# Nanobody mutations at the surface of a Bacillales SMI1/KNR4 family protein

The nanobody covers a patch of an SMI1/KNR4 family protein from Bacillales where glycine-rich loop segments meet charged strand residues and hydrophobic side chains. All structures and binding effects here are computed, not measured, and may be mistaken.

Target sequence: MDKDLFKFFNCNPPTTINVIREVEKQLNIKFPEDYTDFMLNSNGGEGQINERYLRLWEMESIVDSNGPEGYSTLEFAPGLIVIGSDGGGTAIGYDFRNNTPRLIEVDFIGLDIDSPFFSTGNFIDFVRYLYNHRYEE

Starting nanobody: EVQLVESGGGLVQTGDSLRLSCAASGSTSPFPRMAWFRQAPGKQRELVARVDLRGNAKYADFAKVRFTISRDTAKQTVYLQMSSLRPEDTAVYYCAVLQDDKIYWGQGTQVTVSS

This is the structural model for those sequences.
């Protein structure tokens, strides 16, 4: 894990592989390995990534947050699993519609999976993007 | 606790205008997003428009020309000005606000547009 990227990020205690596999089973998905490796060390958290704010939900919260008691993303944005936010109006989630899921930013209210603000191929590149790009757009 | 009260719905005719209001209470902080959704019978709920803290709006394609979303942050109130209404705009319109990664929904207000 690149410790400089997460210097001001308040990490949660780690989750376990059993929790991750149960979430994957309930959602019928497979999370990318770099994300699960991060969650096994720092089960989400929140804080600054340089000048950008990042909130990543605990693995134990993801099923409920995407379900009918949460944002109903499984109904309103099929293929999207939201895993966090920027602490404001932007949701961060995986688009699982293709064989290689992409990590995307979308408006939290709209959840328009076809018009993301940003899209990248893996979790670490997303965090590097946050670290290198201020709130300009 | 966040509570939302919509008003301004009703029965109107094709071509009429209508202004919806939604007053939010139960939070001392401004909402990062306030929004309107609608749901026609037998259809999924769809975003109409949302507005951020700075007043910047995003609209669904069907709403871009005919509808205007705005907010009064001091009153914690969001508005939807609807113009040139058509029968296909008939729906229950729901207010929504975002706070701390949670979306709160109003009970909805009926808009019915007759020919």

Numbering is sequential along each chain, not by an antibody scheme. Initially, binder Arg33 and Arg50 pair with target Asp107, and binder Asp100 and Asp101 with target Arg55. Binder Leu98 and Ile103 lie against target Ile109. Every mutation is in the binder, and each trial is compared with the template, the best design so far.

## p.Leu98Ala

Due to p.Leu98Ala, the predicted interaction is undermined. Leu98 in CDR3 rests on target Gly89, Phe108 and Ile109, whereas the alanine variant has no reliable placement. A methyl group is probably too small to cover this nonpolar patch.

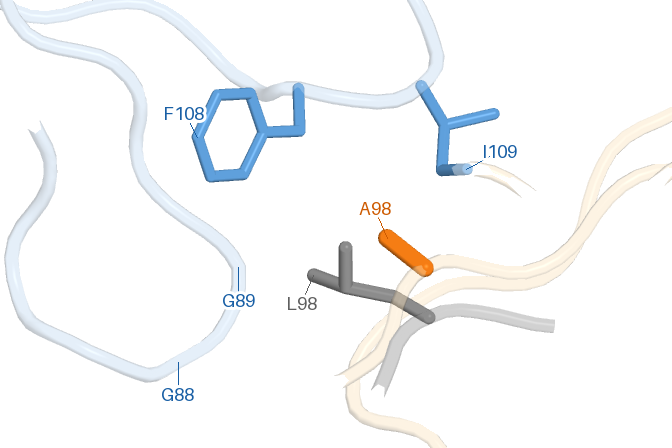
p.Leu98Ala near target Gly89, Phe108 and Ile109, with the old side chain gray, the new one orange and target residues blue. Here and below, any dashes link polar atoms that lie close in one sampled model; some don't hold up in repeat predictions, and the text doesn't count them.

## p.Pro30Asp

The p.Pro30Asp variant is predicted to bind better and becomes the template. Neither residue at this CDR1 position holds a steady contact, but binder Arg33 gains packing against target Asp107. Removing proline may let the loop settle differently.

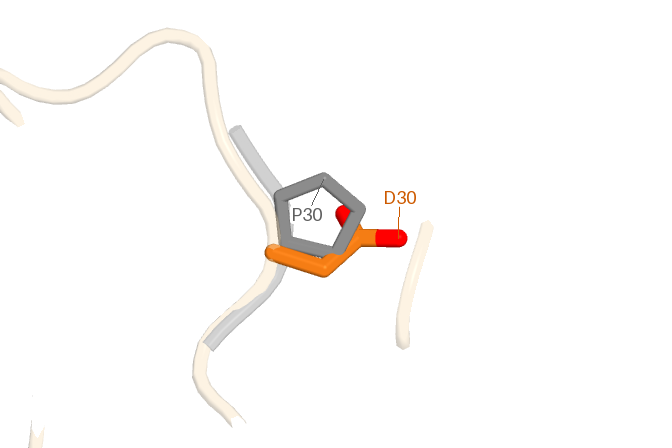
p.Pro30Asp, with no target residue close enough to draw.

## p.Arg50Tyr

For target binding, p.Arg50Tyr is computed to be favorable and is carried forward. This CDR2 position gives up its salt bridge to target Asp107 but still packs against Asp107 and Ile109, so the charge appears dispensable. Binder Gln44 replaces Arg45 against target Phe76, and binder Ala35 eases away from Ile109.

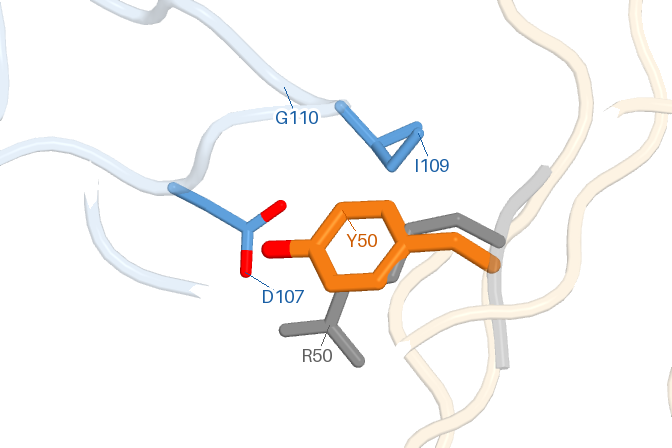
p.Arg50Tyr beside target Asp107, Ile109 and Gly110.

## p.Leu98Met/p.Ile103Asn

The binding outlook for p.Leu98Met/p.Ile103Asn is likely strongly negative. In the template's CDR3, Leu98 contacts target Gly89 and Phe108, and Ile103 contacts target Tyr71 and Ile109. The variant cannot be placed with confidence. Flexible methionine and polar asparagine may both suit this surface poorly, but their effects are not separated.

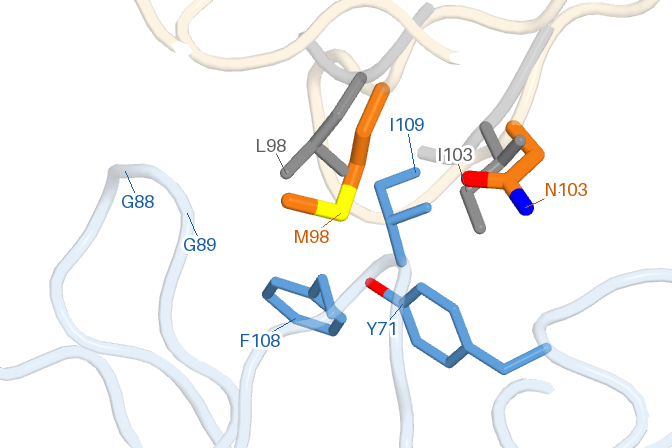
p.Leu98Met/p.Ile103Asn overlaid on the earlier pose, near target Tyr71, Phe108 and Ile109.

## p.Leu53Arg

With p.Leu53Arg, the binder is predicted to underperform the template. Neither leucine nor arginine at this CDR2 position touches the target consistently, so the contacts do not explain the loss.

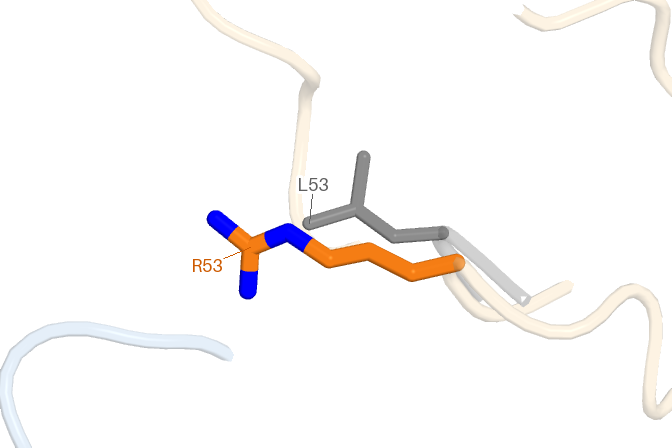
p.Leu53Arg, with no target residue within drawing range.

## p.Ala35Leu

Relative to the template, p.Ala35Leu is likely very detrimental to binding. Ala35 in CDR1 only grazes target Ile109, and leucine leaves the binding arrangement uncertain. The larger side chain probably crowds Ile109 or neighboring binder residues.

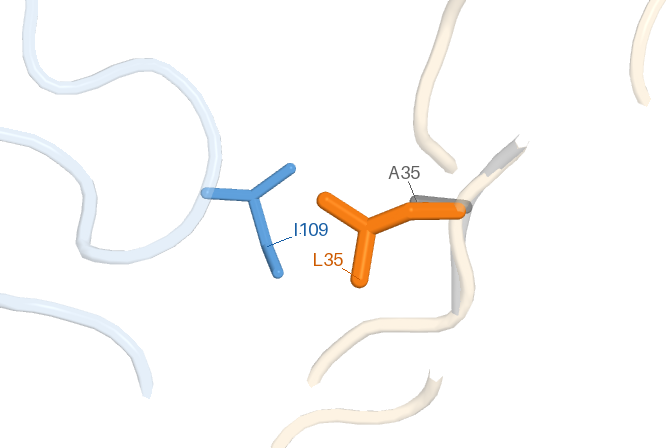
p.Ala35Leu overlaid on the earlier pose, beside target Ile109.

## p.Tyr50Gln

Due to p.Tyr50Gln, the modelled interaction is severely undermined. Binder Tyr50 lies against target Asp107 and Ile109, while glutamine yields no dependable complex. A polar amide apparently cannot stand in for the phenol ring.

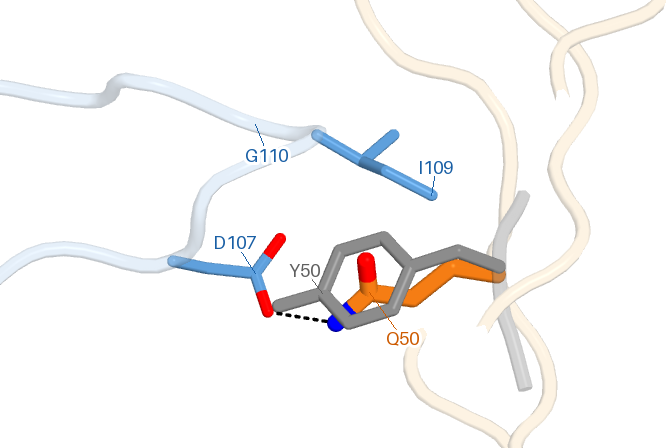
p.Tyr50Gln near target Asp107, Ile109 and Gly110.

## p.Pro32Gln

The p.Pro32Gln variant is expected to bind better and becomes the template. Both residues at this CDR1 position contact target Gly88. Binder Phe37 and Arg45 now meet target Phe76 in place of Gln44, and binder Leu98 regains target Ile109. Glutamine may help by freeing the backbone and offering an amide to the exposed glycine loop.

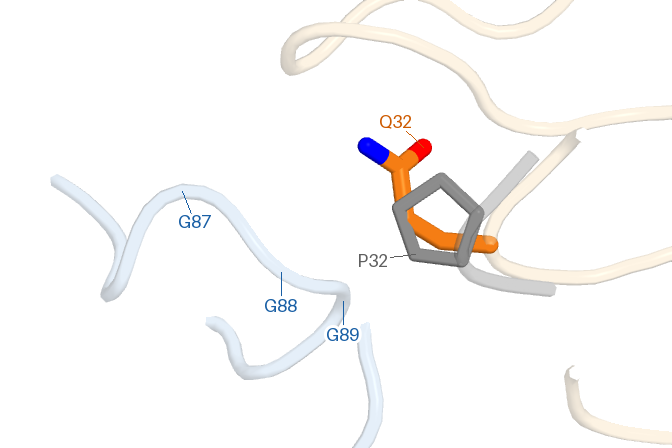
p.Pro32Gln beside target Gly87, Gly88 and Gly89.

## p.Arg54Asn

On target binding, p.Arg54Asn has essentially no predicted effect, and the template stands. Neither side chain at this CDR2 position engages the target steadily. Binder Asp101 loses its packing against target Phe108 without evident cost.

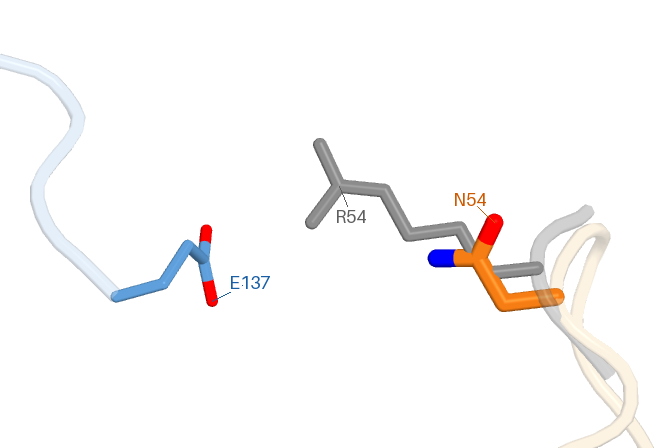
p.Arg54Asn with target Glu137.

## p.Gln32Met/p.Asp100Gly

For p.Gln32Met/p.Asp100Gly, the predicted binding outlook is strongly negative. Binder Gln32 contacts target Gly88, and Asp100 in CDR3 forms a salt bridge with target Arg55. The variant has no well-defined position on the target. Losing the charge pair is a plausible cause, but methionine may also contribute.

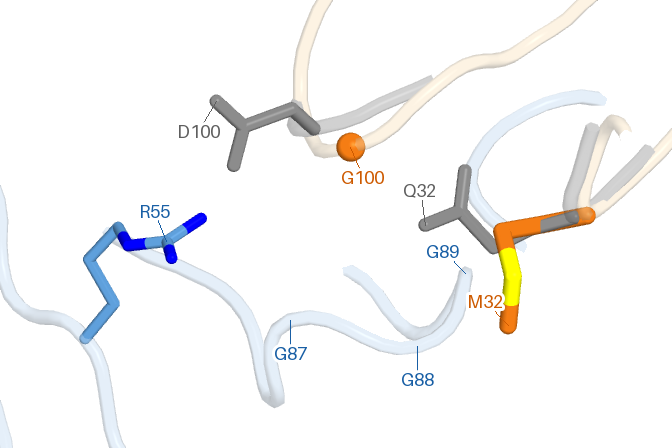
p.Gln32Met/p.Asp100Gly near target Arg55 and Gly87 to Gly89.

## p.Asp101Thr

With p.Asp101Thr, the binder is computed to fall far short of the template. Asp101 in CDR3 pairs with target Arg55, hydrogen-bonds to Trp57 and Ser85, packs against Phe108 and makes a backbone hydrogen bond with Tyr71. No reliable complex emerges with threonine, whose neutral, branched side chain probably cannot sustain this network.

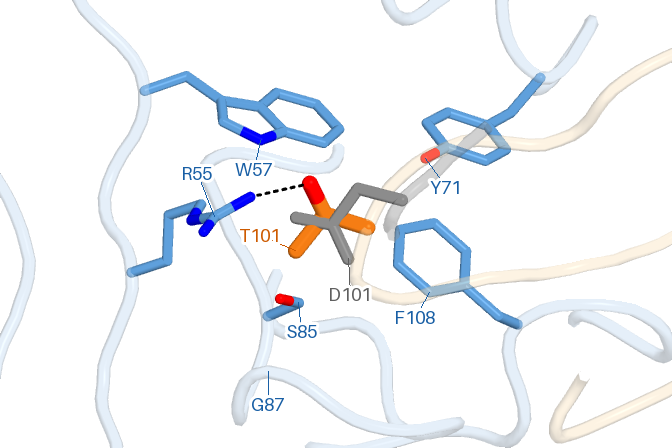
p.Asp101Thr among target Arg55, Trp57, Tyr71, Ser85 and Phe108.

## p.Tyr50Phe

Relative to the template, p.Tyr50Phe is likely highly detrimental to binding. Both rings cover target Asp107, Ile109 and Gly110, although binder Phe37 loses target Phe76. The hydroxyl evidently matters to the prediction, but it shows no hydrogen bond to the target, and the contacts leave the size of the loss unexplained.

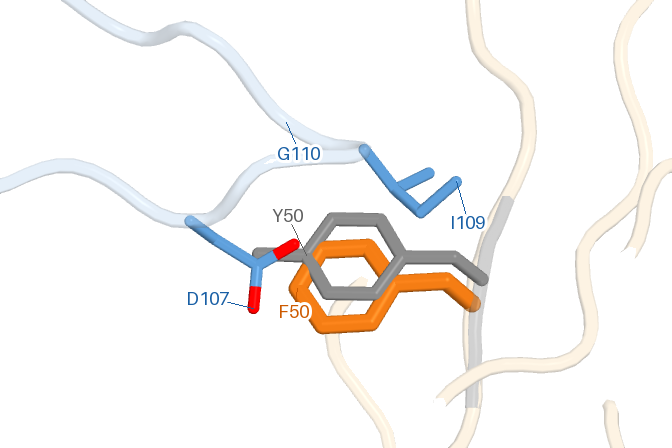
p.Tyr50Phe against target Asp107, Ile109 and Gly110.

## p.Met34Glu/p.Arg54Asn

Due to p.Met34Glu/p.Arg54Asn, the predicted interaction is reinforced, and both mutations enter the template. Neither position makes steady target contact before or after. Binder Arg33 gains a hydrogen bond to the backbone of target Gly88, while Leu98 loses packing on target Ile109, and Asp101 on target Arg55 and Phe108. Because p.Arg54Asn alone is neutral, the gain probably depends on Glu34, which may reposition CDR1.

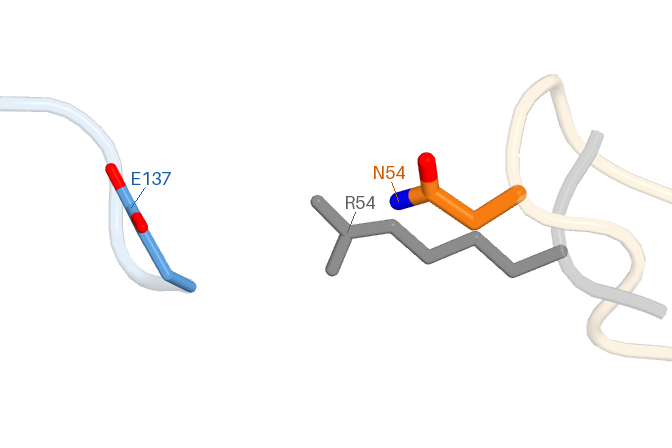
The p.Arg54Asn site with target Glu137.

## p.Arg33Phe/p.Leu53Val

The p.Arg33Phe/p.Leu53Val variant is predicted to bind far worse and is dropped. Arg33 in CDR1 pairs with target Asp107, hydrogen-bonds to the Gly88 backbone and packs against Gly89 and Ile109. Binder Leu53 by now touches Gly88. The variant's placement is uncertain. Phenylalanine can supply neither of arginine's polar interactions, making it the likelier cause, though it is not tested alone.

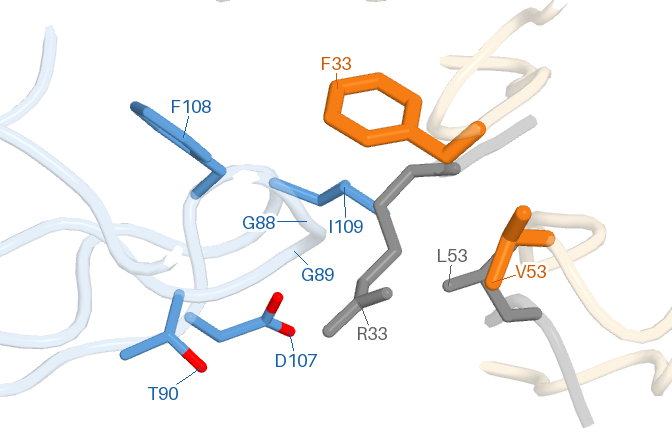
p.Arg33Phe/p.Leu53Val near target Gly88, Gly89, Asp107 and Ile109.

## p.Leu53Asp

For target binding, p.Leu53Asp has no appreciable computed effect and is not retained. Aspartate gives up leucine's contact with target Gly88, while binder Arg45 gains one with target Glu75. The leucine contact seems to contribute little.

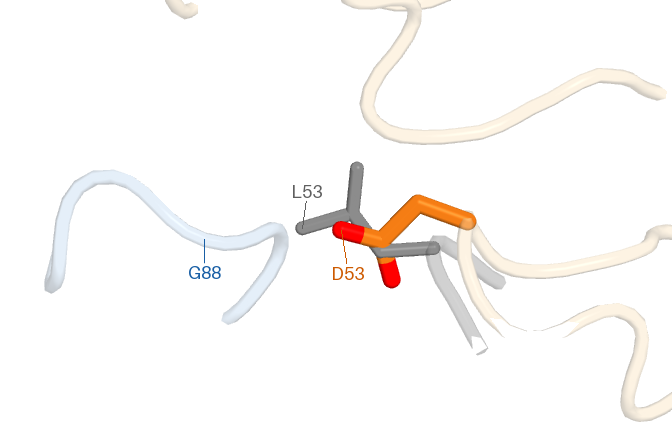
p.Leu53Asp beside target Gly88.

## p.Gln32Ser/p.Tyr50Ile

The binding outlook for p.Gln32Ser/p.Tyr50Ile is likely very poor. Binder Gln32 touches target Gly88 and now hydrogen-bonds to the Gly87 backbone, while Tyr50 covers target Asp107, Ile109 and Gly110. The variant finds no convincing fit. Serine may be too short and isoleucine lacks the phenol ring, but neither effect is isolated.

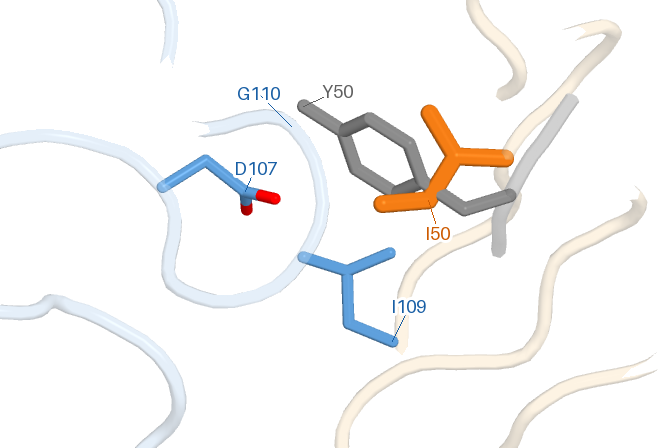
The p.Tyr50Ile site beside target Asp107, Ile109 and Gly110.

## p.Asp101Glu

With p.Asp101Glu, the binder is predicted to underperform the template by a wide margin. Glutamate preserves the salt bridge to target Arg55 and the hydrogen bonds to Tyr71 and Ser85. It adds packing on Arg55 and Gly87 and a hydrogen bond to the Gly87 backbone, but loses Trp57. Binder Leu98 also regains target Ile109. The extra methylene may strain the fit, which suggests that this site selects for length as well as charge.

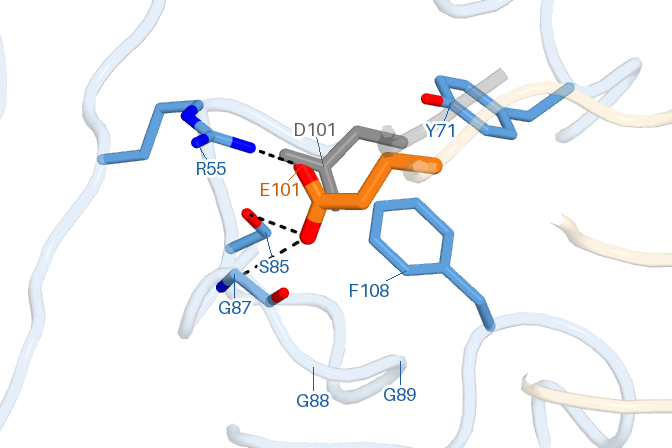
p.Asp101Glu among target Arg55, Tyr71, Ser85 and Gly87.

## The resulting design

The best design carries p.Pro30Asp/p.Pro32Gln/p.Met34Glu/p.Arg50Tyr/p.Arg54Asn. It is predicted to bind far better than the starting nanobody, and its interface is modelled with confidence.

Final nanobody: EVQLVESGGGLVQTGDSLRLSCAASGSTSDFQREAWFRQAPGKQRELVAYVDLNGNAKYADFAKVRFTISRDTAKQTVYLQMSSLRPEDTAVYYCAVLQDDKIYWGQGTQVTVSS

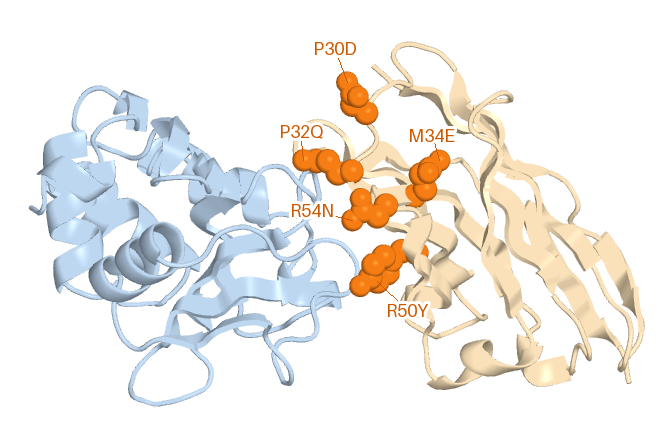
The final complex, with the target pale blue, the binder pale orange and side chains that differ from the start as orange spheres.

## What the predictions favor on this target

The predictions favor complementary charges at target Arg55 and Asp107. Binder Asp100 and Asp101 pair with Arg55, and position 101 prefers aspartate to both threonine and glutamate. Binder Arg33 pairs with Asp107 and joins Gln32 in hydrogen-bonding to the target's glycine loop. The cases for Arg33 and Asp100 rest on contacts and double mutants.

Around target Ile109, the favored binder residues are tyrosine at 50, hydroxyl included, and a small side chain at 35. Binder Leu98 and Ile103 supply hydrophobic cover for target Phe108 and Tyr71, respectively. In the framework, Phe37, Arg45 and Trp105 gather around target Phe76, Arg45 pairs with Glu75, and Leu47 touches Ile109, although none of these is tested by mutation.

Away from direct contact, the predictions favor replacing binder Pro30 with aspartate and, alongside Asn54, Met34 with glutamate. They argue against shrinking Leu98, enlarging Ala35, placing arginine at 53, and assuming that conservative replacements of Tyr50 or Asp101 are harmless.